The target is Ferrous iron transport protein A from Comamonadaceae.

Target sequence: MRIHPEPLTTPSAAESSLSDLDVGVVGVVTRLQMPDAAAERGRVARLLELGFLPGETVRVLARGPAGGEPLAVRVGDATFALRSHEAQHVRVARLGDIHR

Starting antibody Fv, with the heavy and light chains each numbered sequentially: VH: DVQLQESGPSLVKPSQTLSLTCSVTGDTKNHPSWSWIRKFPGNRLEYMGYVGLYGRTKYNPSLKSRISITRDTSKNQYYLDLNSVTTEDTATYYCANVEFEYWGQGTLVTVSA VL: DIVLTQSPATLSVTPGNSVSLSCRASQSVIFILHWYQQKSHESPRLLIKFTSQSVSGIPSRFSGSGSGTDFTLSINSVETEDFGMYFCQQDLNRPRTFGGGTKLEIK

Here is the predicted structure of the unmutated complex.
């Protein structure tokens, strides 16, 4: 093949945790970080099933009143309530940084 | 801010495909994903589906076998195709961003022989 | 599908009075519930997001409260431009669903 489609891979821009995105900032999922603990691996598998897939857009839409949790997180057309430690497994790049 | 405008035929015959275009203008840099919603006679609203930044889609299961949503990013246009329509698809069709913050004016589509 | 039941179906009110509109969900949506207004021949307009968060450009007489399965939109001192349809919408579970609406009309 003469031209290979560019994969939806992490750009050189800084990657961060979904839990660290400011409210309203659009990000793109780069990967899911697999934890060492077996109990947490099931939670990561659930995130994949919910649609947190590489290349999908995400945004923190709101933070809960007690300690900023749960996070209301949009992925695609779905919204989920996640705790910060769940959201930490979702690695993101800010959309503005990808297109710079 | 963004502005949305639906366009397409107002009358479609049963068994045909309903095809609509959403044209978006304004500042879209923080609005990567777009959706379609319809309102039936009697004020029932139904979410139909969305198309994301890179063309990924998800559809309401009630429509999954009949619906296609696509985009042309260079034109800021988003397209709805609904196959095999019946009179029960008569509704006002709206496009909106995925958060439903911005809506088009809506276009009434009547499905009638 | 999560069913949102709005009550009353129609609410007649004299301008200047305050009203509350109810939205009940068939299962918990936590706080991920939004309210829209739709006047005749217009598109829906977002009024309140995430139960109680204000939206830019919406008069402060509109407010929201609730959690879980029971949600309320309150309109303090209704004005004549407020008459129309009001819909709640849950955004937690697929498919995203709307309530059947409450018609607010002049008494």
């Amino acid at each position: 093949m003469r031209i290979h489609p560019e994969p939806l891979t992490t750009p050189s821009a800084a990657e961060s945790s979904l839990s660290d995105l400011d409210v309203g900032v659009v990000g793109v999922v780069t990967r899911l970080q697999m934890p060492d603990a077996a109990a947490e691996r099931g939670r990561v598998a659930r995130l994949l099933e919910l649609g947190f897939l590489p290349g999908e857009t995400v945004r923190v839409l709101a933070r809960g009143p007690a300690g900023g949790e749960p996070l209301a997180v949009r992925v695609g057309d779905a919204t989920f309530a996640l705790r910060s430690h769940e959201a930490q497994h979702v690695r993101v790049a800010r959309l503005g940084d990808i297109h710079r | 801010d963004v502005q949305l405008q639906e366009s397409g035929p107002s009358l479609v015959k049963p068994s045909q495909t309903l095809s609509l275009t959403c044209s978006v203008t304004g500042d879209t840099k923080n609005h990567p994903s777009w959706s379609w919603i319809r309102k039936f006679p009697g004020n029932r609203l139904e979410y139909m589906g969305y198309v994301g930044l890179y063309g990924r889609t998800k559809y309401n299961p009630s429509l999954k076998s009949r619906i296609s949503i696509t985009r042309d990013t260079s034109k800021n246009q988003y397209y709805l195709d609904l196959n095999s329509v019946t009179t029960e698809d008569t509704a006002t069709y709206y496009c909106a961003n995925v958060e439903f913050e911005y809506w088009g004016q809506g276009t009434l589509v009547t499905v009638s022989a | 599908d999560i069913v949102l039941t709005q009550s009353p179906a129609t609410l007649s009110v004299t301008p200047g009075n305050s009203v509350s509109l109810s939205c009940r969900a068939s299962q918990s949506v936590i706080f991920i519930l939004h309210w829209y207004q739709q006047k005749s021949h217009e598109s829906p307009r977002l009024l309140i997001k995430f139960t109680s968060q204000s939206v830019s450009g919406i008069p402060s007489r509109f407010s929201g409260s609730g959690s879980g399965t029971d949600f309320t939109l309150s309109i303090n001192s209704v004005e004549t431009e407020d008459f129309g349809m009001y819909f709640c919408q849950q955004d937690l579970n697929r498919p995203r669903t709307f309530g059947g609406g409450t018609k607010l009309e002049i008494k």

All structures and changes in binding described here are computed, and none has been checked by experiment.

What happens when the starting design takes heavy H31→N, light D91→T and light R96→F? The calculation strongly disfavors this variant and cannot place it reliably on the target. Light D91 had a salt bridge to target R74, which threonine cannot make. That loss may outweigh removing the positive light R96 from beside the same arginine.

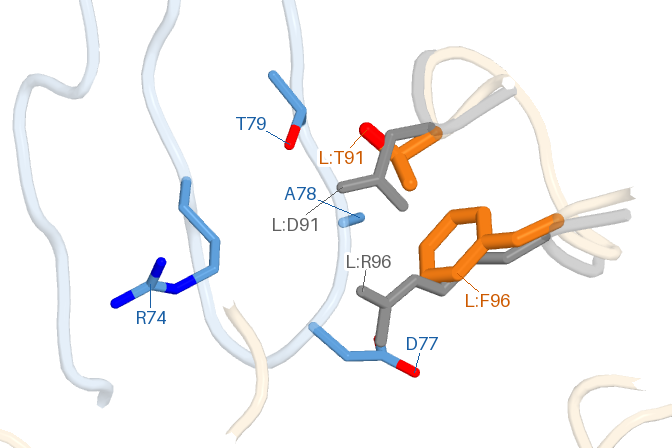
Light R96→F and D91→T near target R74, D77 and T79, with old side chains gray, new ones orange and target residues blue. Throughout, dashed lines are the polar contacts of just the one model drawn; the text goes by what most predictions agree on, which may be fewer bonds.

How does the starting design respond to heavy K29→I, R56→G and F100→L? Computed binding goes down. Heavy R56, in CDR-H2, lay against target E56 and formed a salt bridge with it, whereas glycine makes no lasting contact. This is the likeliest cause, since the other two positions have little or no contact before or after.

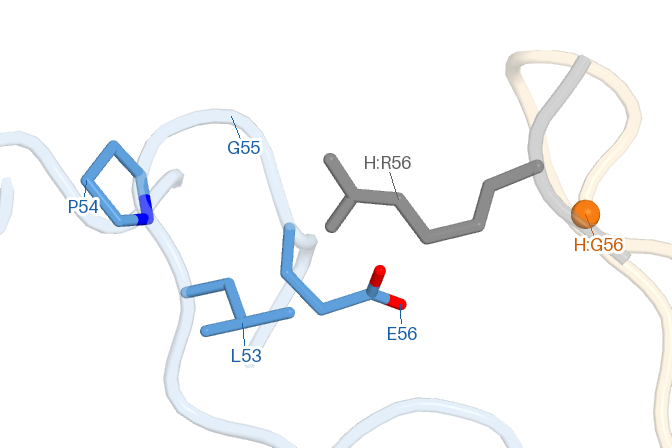
Heavy R56→G near target P54, G55 and E56.

What does light F31→Y do on its own? It is expected to help, and the variant becomes the best design so far. In CDR-L1, phenylalanine rested on target P70 and A72. Tyrosine keeps those contacts, extends to target A62, G64 and P65, and hydrogen-bonds to the backbone of A62, G64, P70 and A72. The added hydroxyl appears to suit a loop whose small residues leave its backbone accessible.

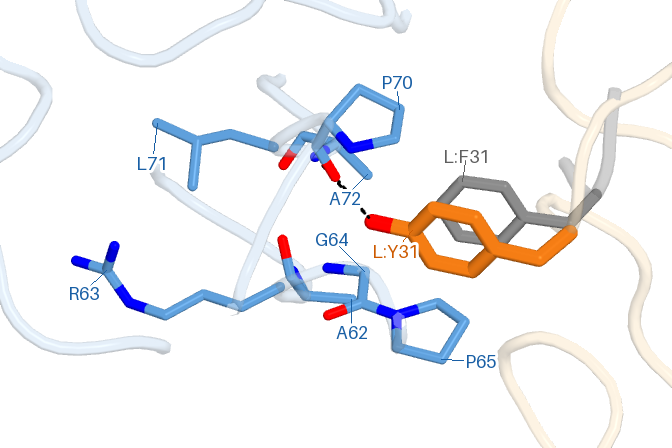
Light F31→Y among target A62, G64, P65, P70 and A72.

With that tyrosine in place, what about light F50→L, D91→E and R96→G? The variant is disfavored by the calculation. Leucine at light 50 still touches target L61 and A62 but loses A72, which the larger ring reached. Light E91 preserves the salt bridge to target R74, and glycine removes the positive charge nearby. Elsewhere, the salt bridge to target D77 passes from light R94 to heavy K58. No single substitution can be assigned the blame.

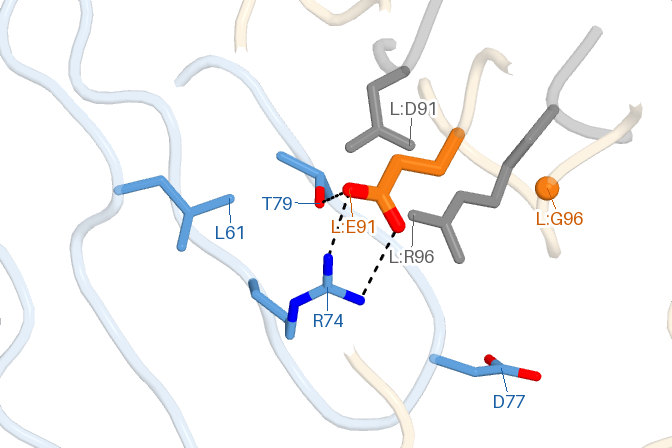
Light D91→E and R96→G near target R74, D77 and T79.

Where do heavy H31→S, Y54→D and E99→D take the best design so far? Computed binding goes up, and all three are carried forward. Heavy E99, in CDR-H3, touched target L61 and paired with R74, while the shorter aspartate forms salt bridges with both target R59 and R74. An acid between two arginines plausibly explains the gain, though it is not tested alone. Heavy positions 31 and 54 give up only glancing contacts.

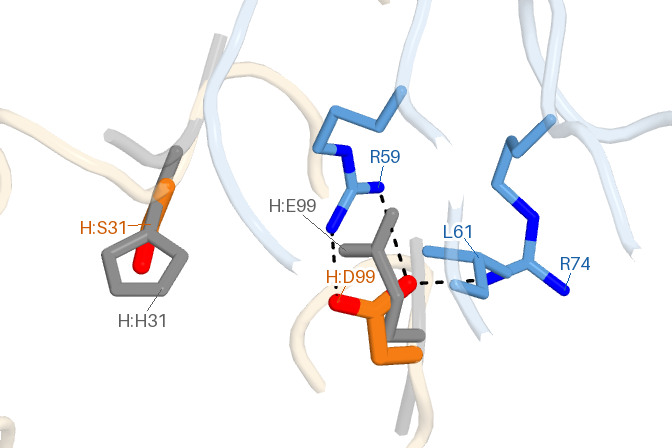
Heavy E99→D and H31→S near target R59, L61 and R74.

What follows from heavy D99→I together with light Y31→F and R96→Q? They are expected to hurt badly, and no dependable bound structure emerges. Isoleucine cannot pair with target R59 and R74, and phenylalanine lacks the hydroxyl that reached the target backbone. Removing the positive charge at light 96 does not rescue the combination.

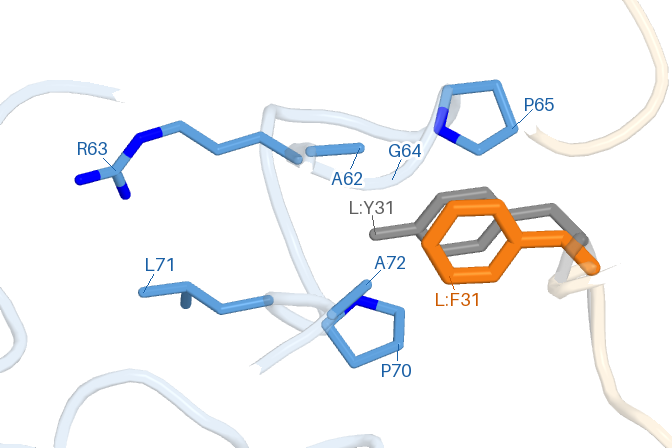
Light Y31→F beside target A62, G64, P70 and A72.

How do heavy P32→N, heavy K58→N and light S54→L fare? The calculation favors them, making this the best design so far. Heavy K58 only grazed target D77, but asparagine settles against it and forms a hydrogen bond, perhaps because its shorter side chain fits the distance. Neither of the other new residues holds a contact, so any contribution from them is unexplained.

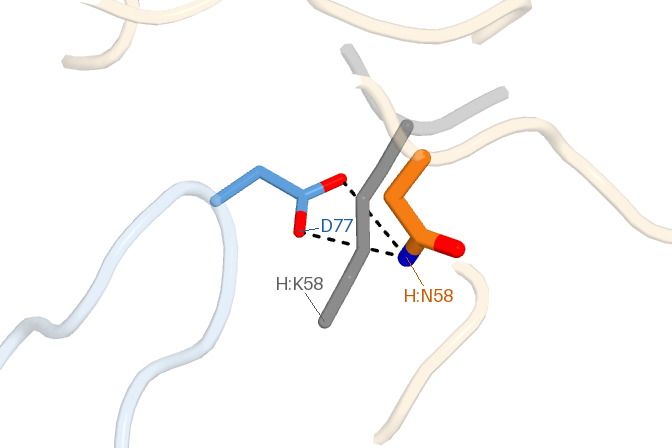
Heavy K58→N beside target D77.

What if heavy D54→E joins light F50→R and R94→K? Computed binding goes down sharply. Arginine at light 50 gains a hydrogen bond to the backbone of target L61 but loses A72, and a charged group may sit poorly on this nonpolar patch. Lysine at light 94 still touches target A78 but drops the salt bridge to D77. Light Y31 also loses its hold on target A62. Heavy E54 avoids the like-charge approach that D54 made to target E56, evidently without compensating.

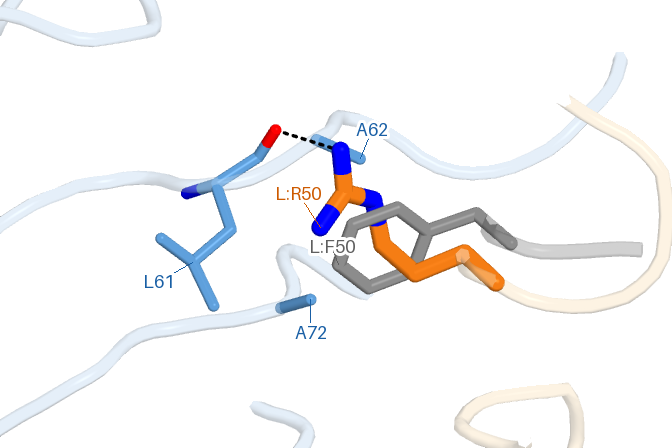
Light F50→R near target L61, A62 and A72.

What is the effect of heavy N58→T with light Y31→F and R94→T? This variant is expected to hurt binding. Heavy T58 touches target D77 without a hydrogen bond, and light T94 loses both the salt bridge to D77 and the contact with target A78. Light F31 still lies along the target loop but makes none of tyrosine's backbone hydrogen bonds. All three positions retain less polar contact, which probably accounts for the decline.

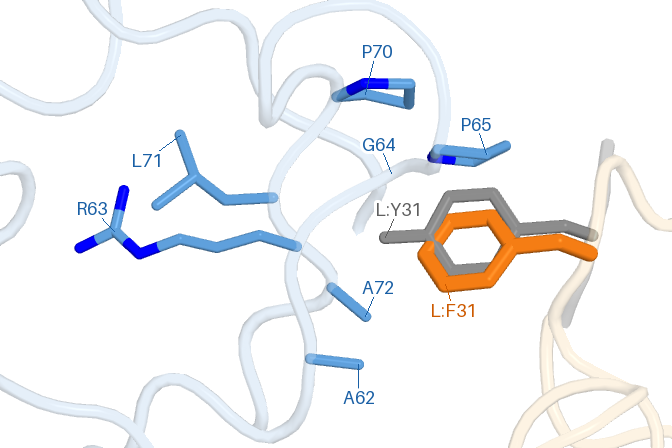
Light Y31→F against target A62 through P65 and P70.

How does the calculation treat heavy R56→L, light Y31→R and light R94→Y? It strongly disfavors them and finds no trustworthy binding arrangement. The two arginines being replaced had paired with target E56 and D77, and neither replacement is charged. Arginine at light 31 can donate hydrogen bonds, but it may be a poor stand-in for a ring lying against the loop.

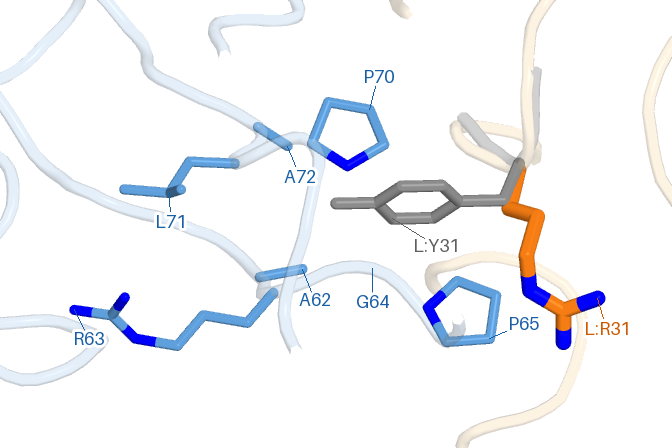
Light Y31→R near target A62, G64, P70 and A72, with the variant overlaid on the earlier design's pose.

What comes of heavy K29→L, heavy S33→N and light D91→E? Computed binding goes up, and the variant becomes the best design so far. Heavy S33 had no lasting contact, whereas asparagine touches target I3 and hydrogen-bonds to H4 and the backbone of G76. Light E91 keeps the salt bridge to target R74 and trades a backbone hydrogen bond to T79 for packing against it. Heavy 29 stays out of contact.

The antibody also shifts. Heavy D27 pairs with target R2 and heavy S31 bonds backbone to backbone with target I3, while heavy N58 leaves target D77. The new grip on the target's N-terminus is a plausible source of the gain, although the substitutions are not separated.

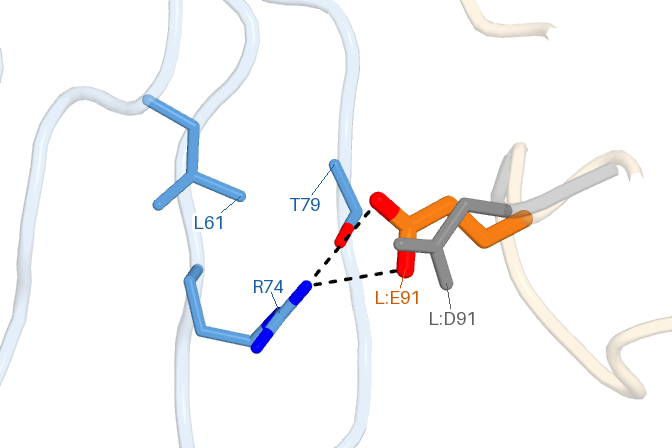
Light D91→E near target R74 and T79.

From there, what do heavy Y50→R, R56→K and E101→W do? They are expected to hurt considerably. Heavy Y50 covered target G76 and D77, and arginine gains a salt bridge to D77 but leaves G76. Heavy K56 hardly reaches target E56, and heavy W101 loses glutamate's hydrogen bond to the backbone of target M1. Heavy D27 and S31 also release the N-terminus, so the new salt bridge comes with several losses.

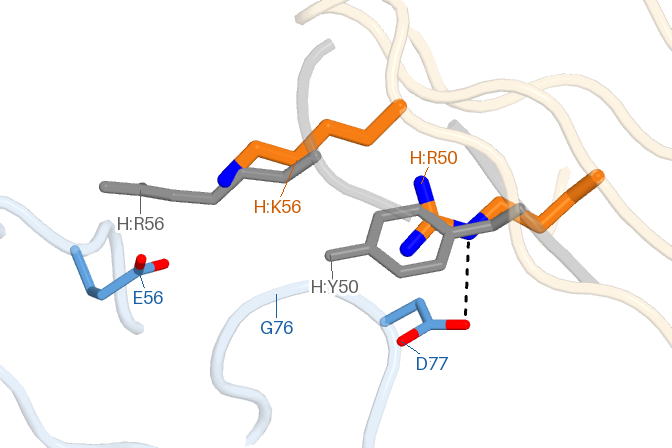
Heavy Y50→R and R56→K near target E56, G76 and D77.

And heavy S31→T with light Y31→W and E91→R? The variant is heavily disfavored by the calculation, and its position on the target is uncertain. Arginine at light 91 would put a positive charge where an acid paired with target R74. Tryptophan is bulkier than tyrosine and lacks its hydroxyl, while threonine adds a branch where heavy S31 met target R2 and I3. Any of these could contribute.

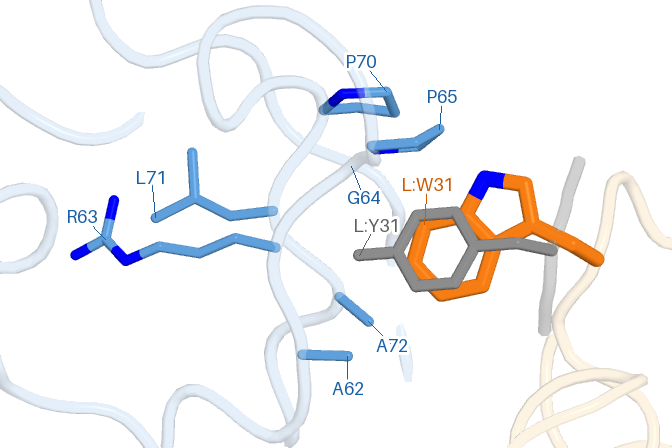
Light Y31→W near target A62, G64, P65, P70 and A72.

What results from heavy Y50→F, light Y31→H and light N93→I? Computed binding goes down by a wide margin. Heavy F50 preserves the packing on target G76 and D77, but the smaller histidine only brushes the loop that light Y31 held. Light I93 loses asparagine's backbone-to-backbone hydrogen bond with target T79, and heavy D27 and S31 again let go of the N-terminus. The contacts point more to the light substitutions than to the heavy one.

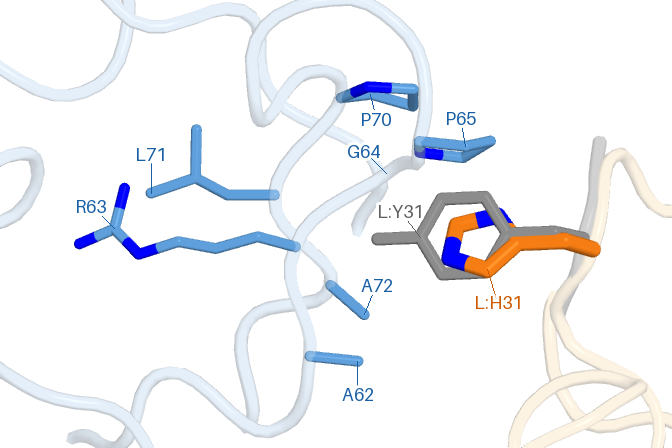
Light Y31→H near target A62, R63, G64 and P70.

How do heavy Y50→R, light F50→I and light E91→D work together? The calculation disfavors them strongly. Heavy R50 keeps target G76 and D77 and pairs with E56, and light D91 still pairs with target R74. Light I50, however, touches only target A62, losing L61 and A72. The antibody shifts, and heavy D27 and S31 lose target R2 and I3. These losses seem to outweigh the added salt bridge.

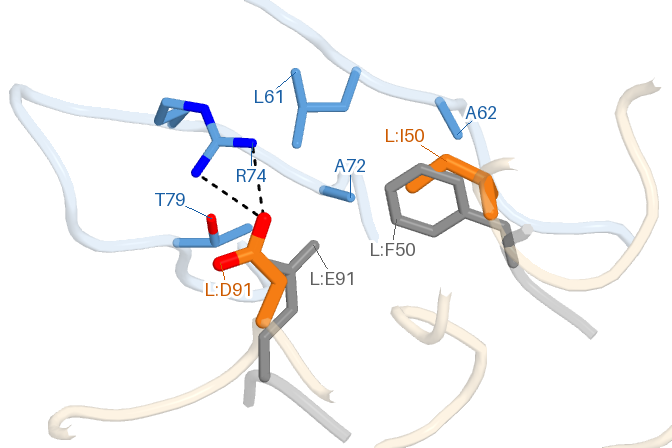
Light E91→D and F50→I near target L61, A62, A72, R74 and T79.

The best design overall carries heavy K29→L, H31→S, P32→N, S33→N, Y54→D, K58→N and E99→D, with light F31→Y, S54→L and D91→E. Its predicted binding is far better than that of the starting design, and its interface is modelled with confidence.

Final sequences: VH: DVQLQESGPSLVKPSQTLSLTCSVTGDTLNSNNWSWIRKFPGNRLEYMGYVGLDGRTNYNPSLKSRISITRDTSKNQYYLDLNSVTTEDTATYYCANVDFEYWGQGTLVTVSA VL: DIVLTQSPATLSVTPGNSVSLSCRASQSVIYILHWYQQKSHESPRLLIKFTSQLVSGIPSRFSGSGSGTDFTLSINSVETEDFGMYFCQQELNRPRTFGGGTKLEIK

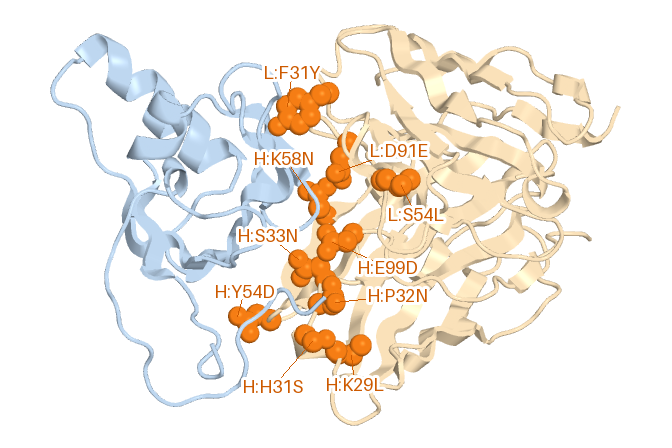
The final complex, with the target pale blue, the antibody pale orange and side chains that differ from the start shown as orange spheres.

The predictions favor tyrosine at light 31, where it both packs against the target's A62 to A72 segment and hydrogen-bonds to its backbone. This is the only substitution tested alone, so the other preferences are less certain. Aromatic rings are also favored at light 50, over target L61, A62 and A72, and at heavy 50, over target G76 and D77.

Around these rings, the predictions favor matched charges: aspartate at heavy 99 for target R59 and R74, an acid at light 91 for target R74, and arginines at heavy 56 and light 94 for target E56 and D77. Heavy D27, S31, N32, N33 and E101 add a largely polar grip on target M1 to H4.

The calculation disfavors variants that remove these charges, swap those arginines for lysine, replace light Y31, or exchange either position 50 ring for a nonaromatic side chain. Light R96 sits near target R74 despite their like charges, yet no variant replacing it is favored, though each carries other substitutions too.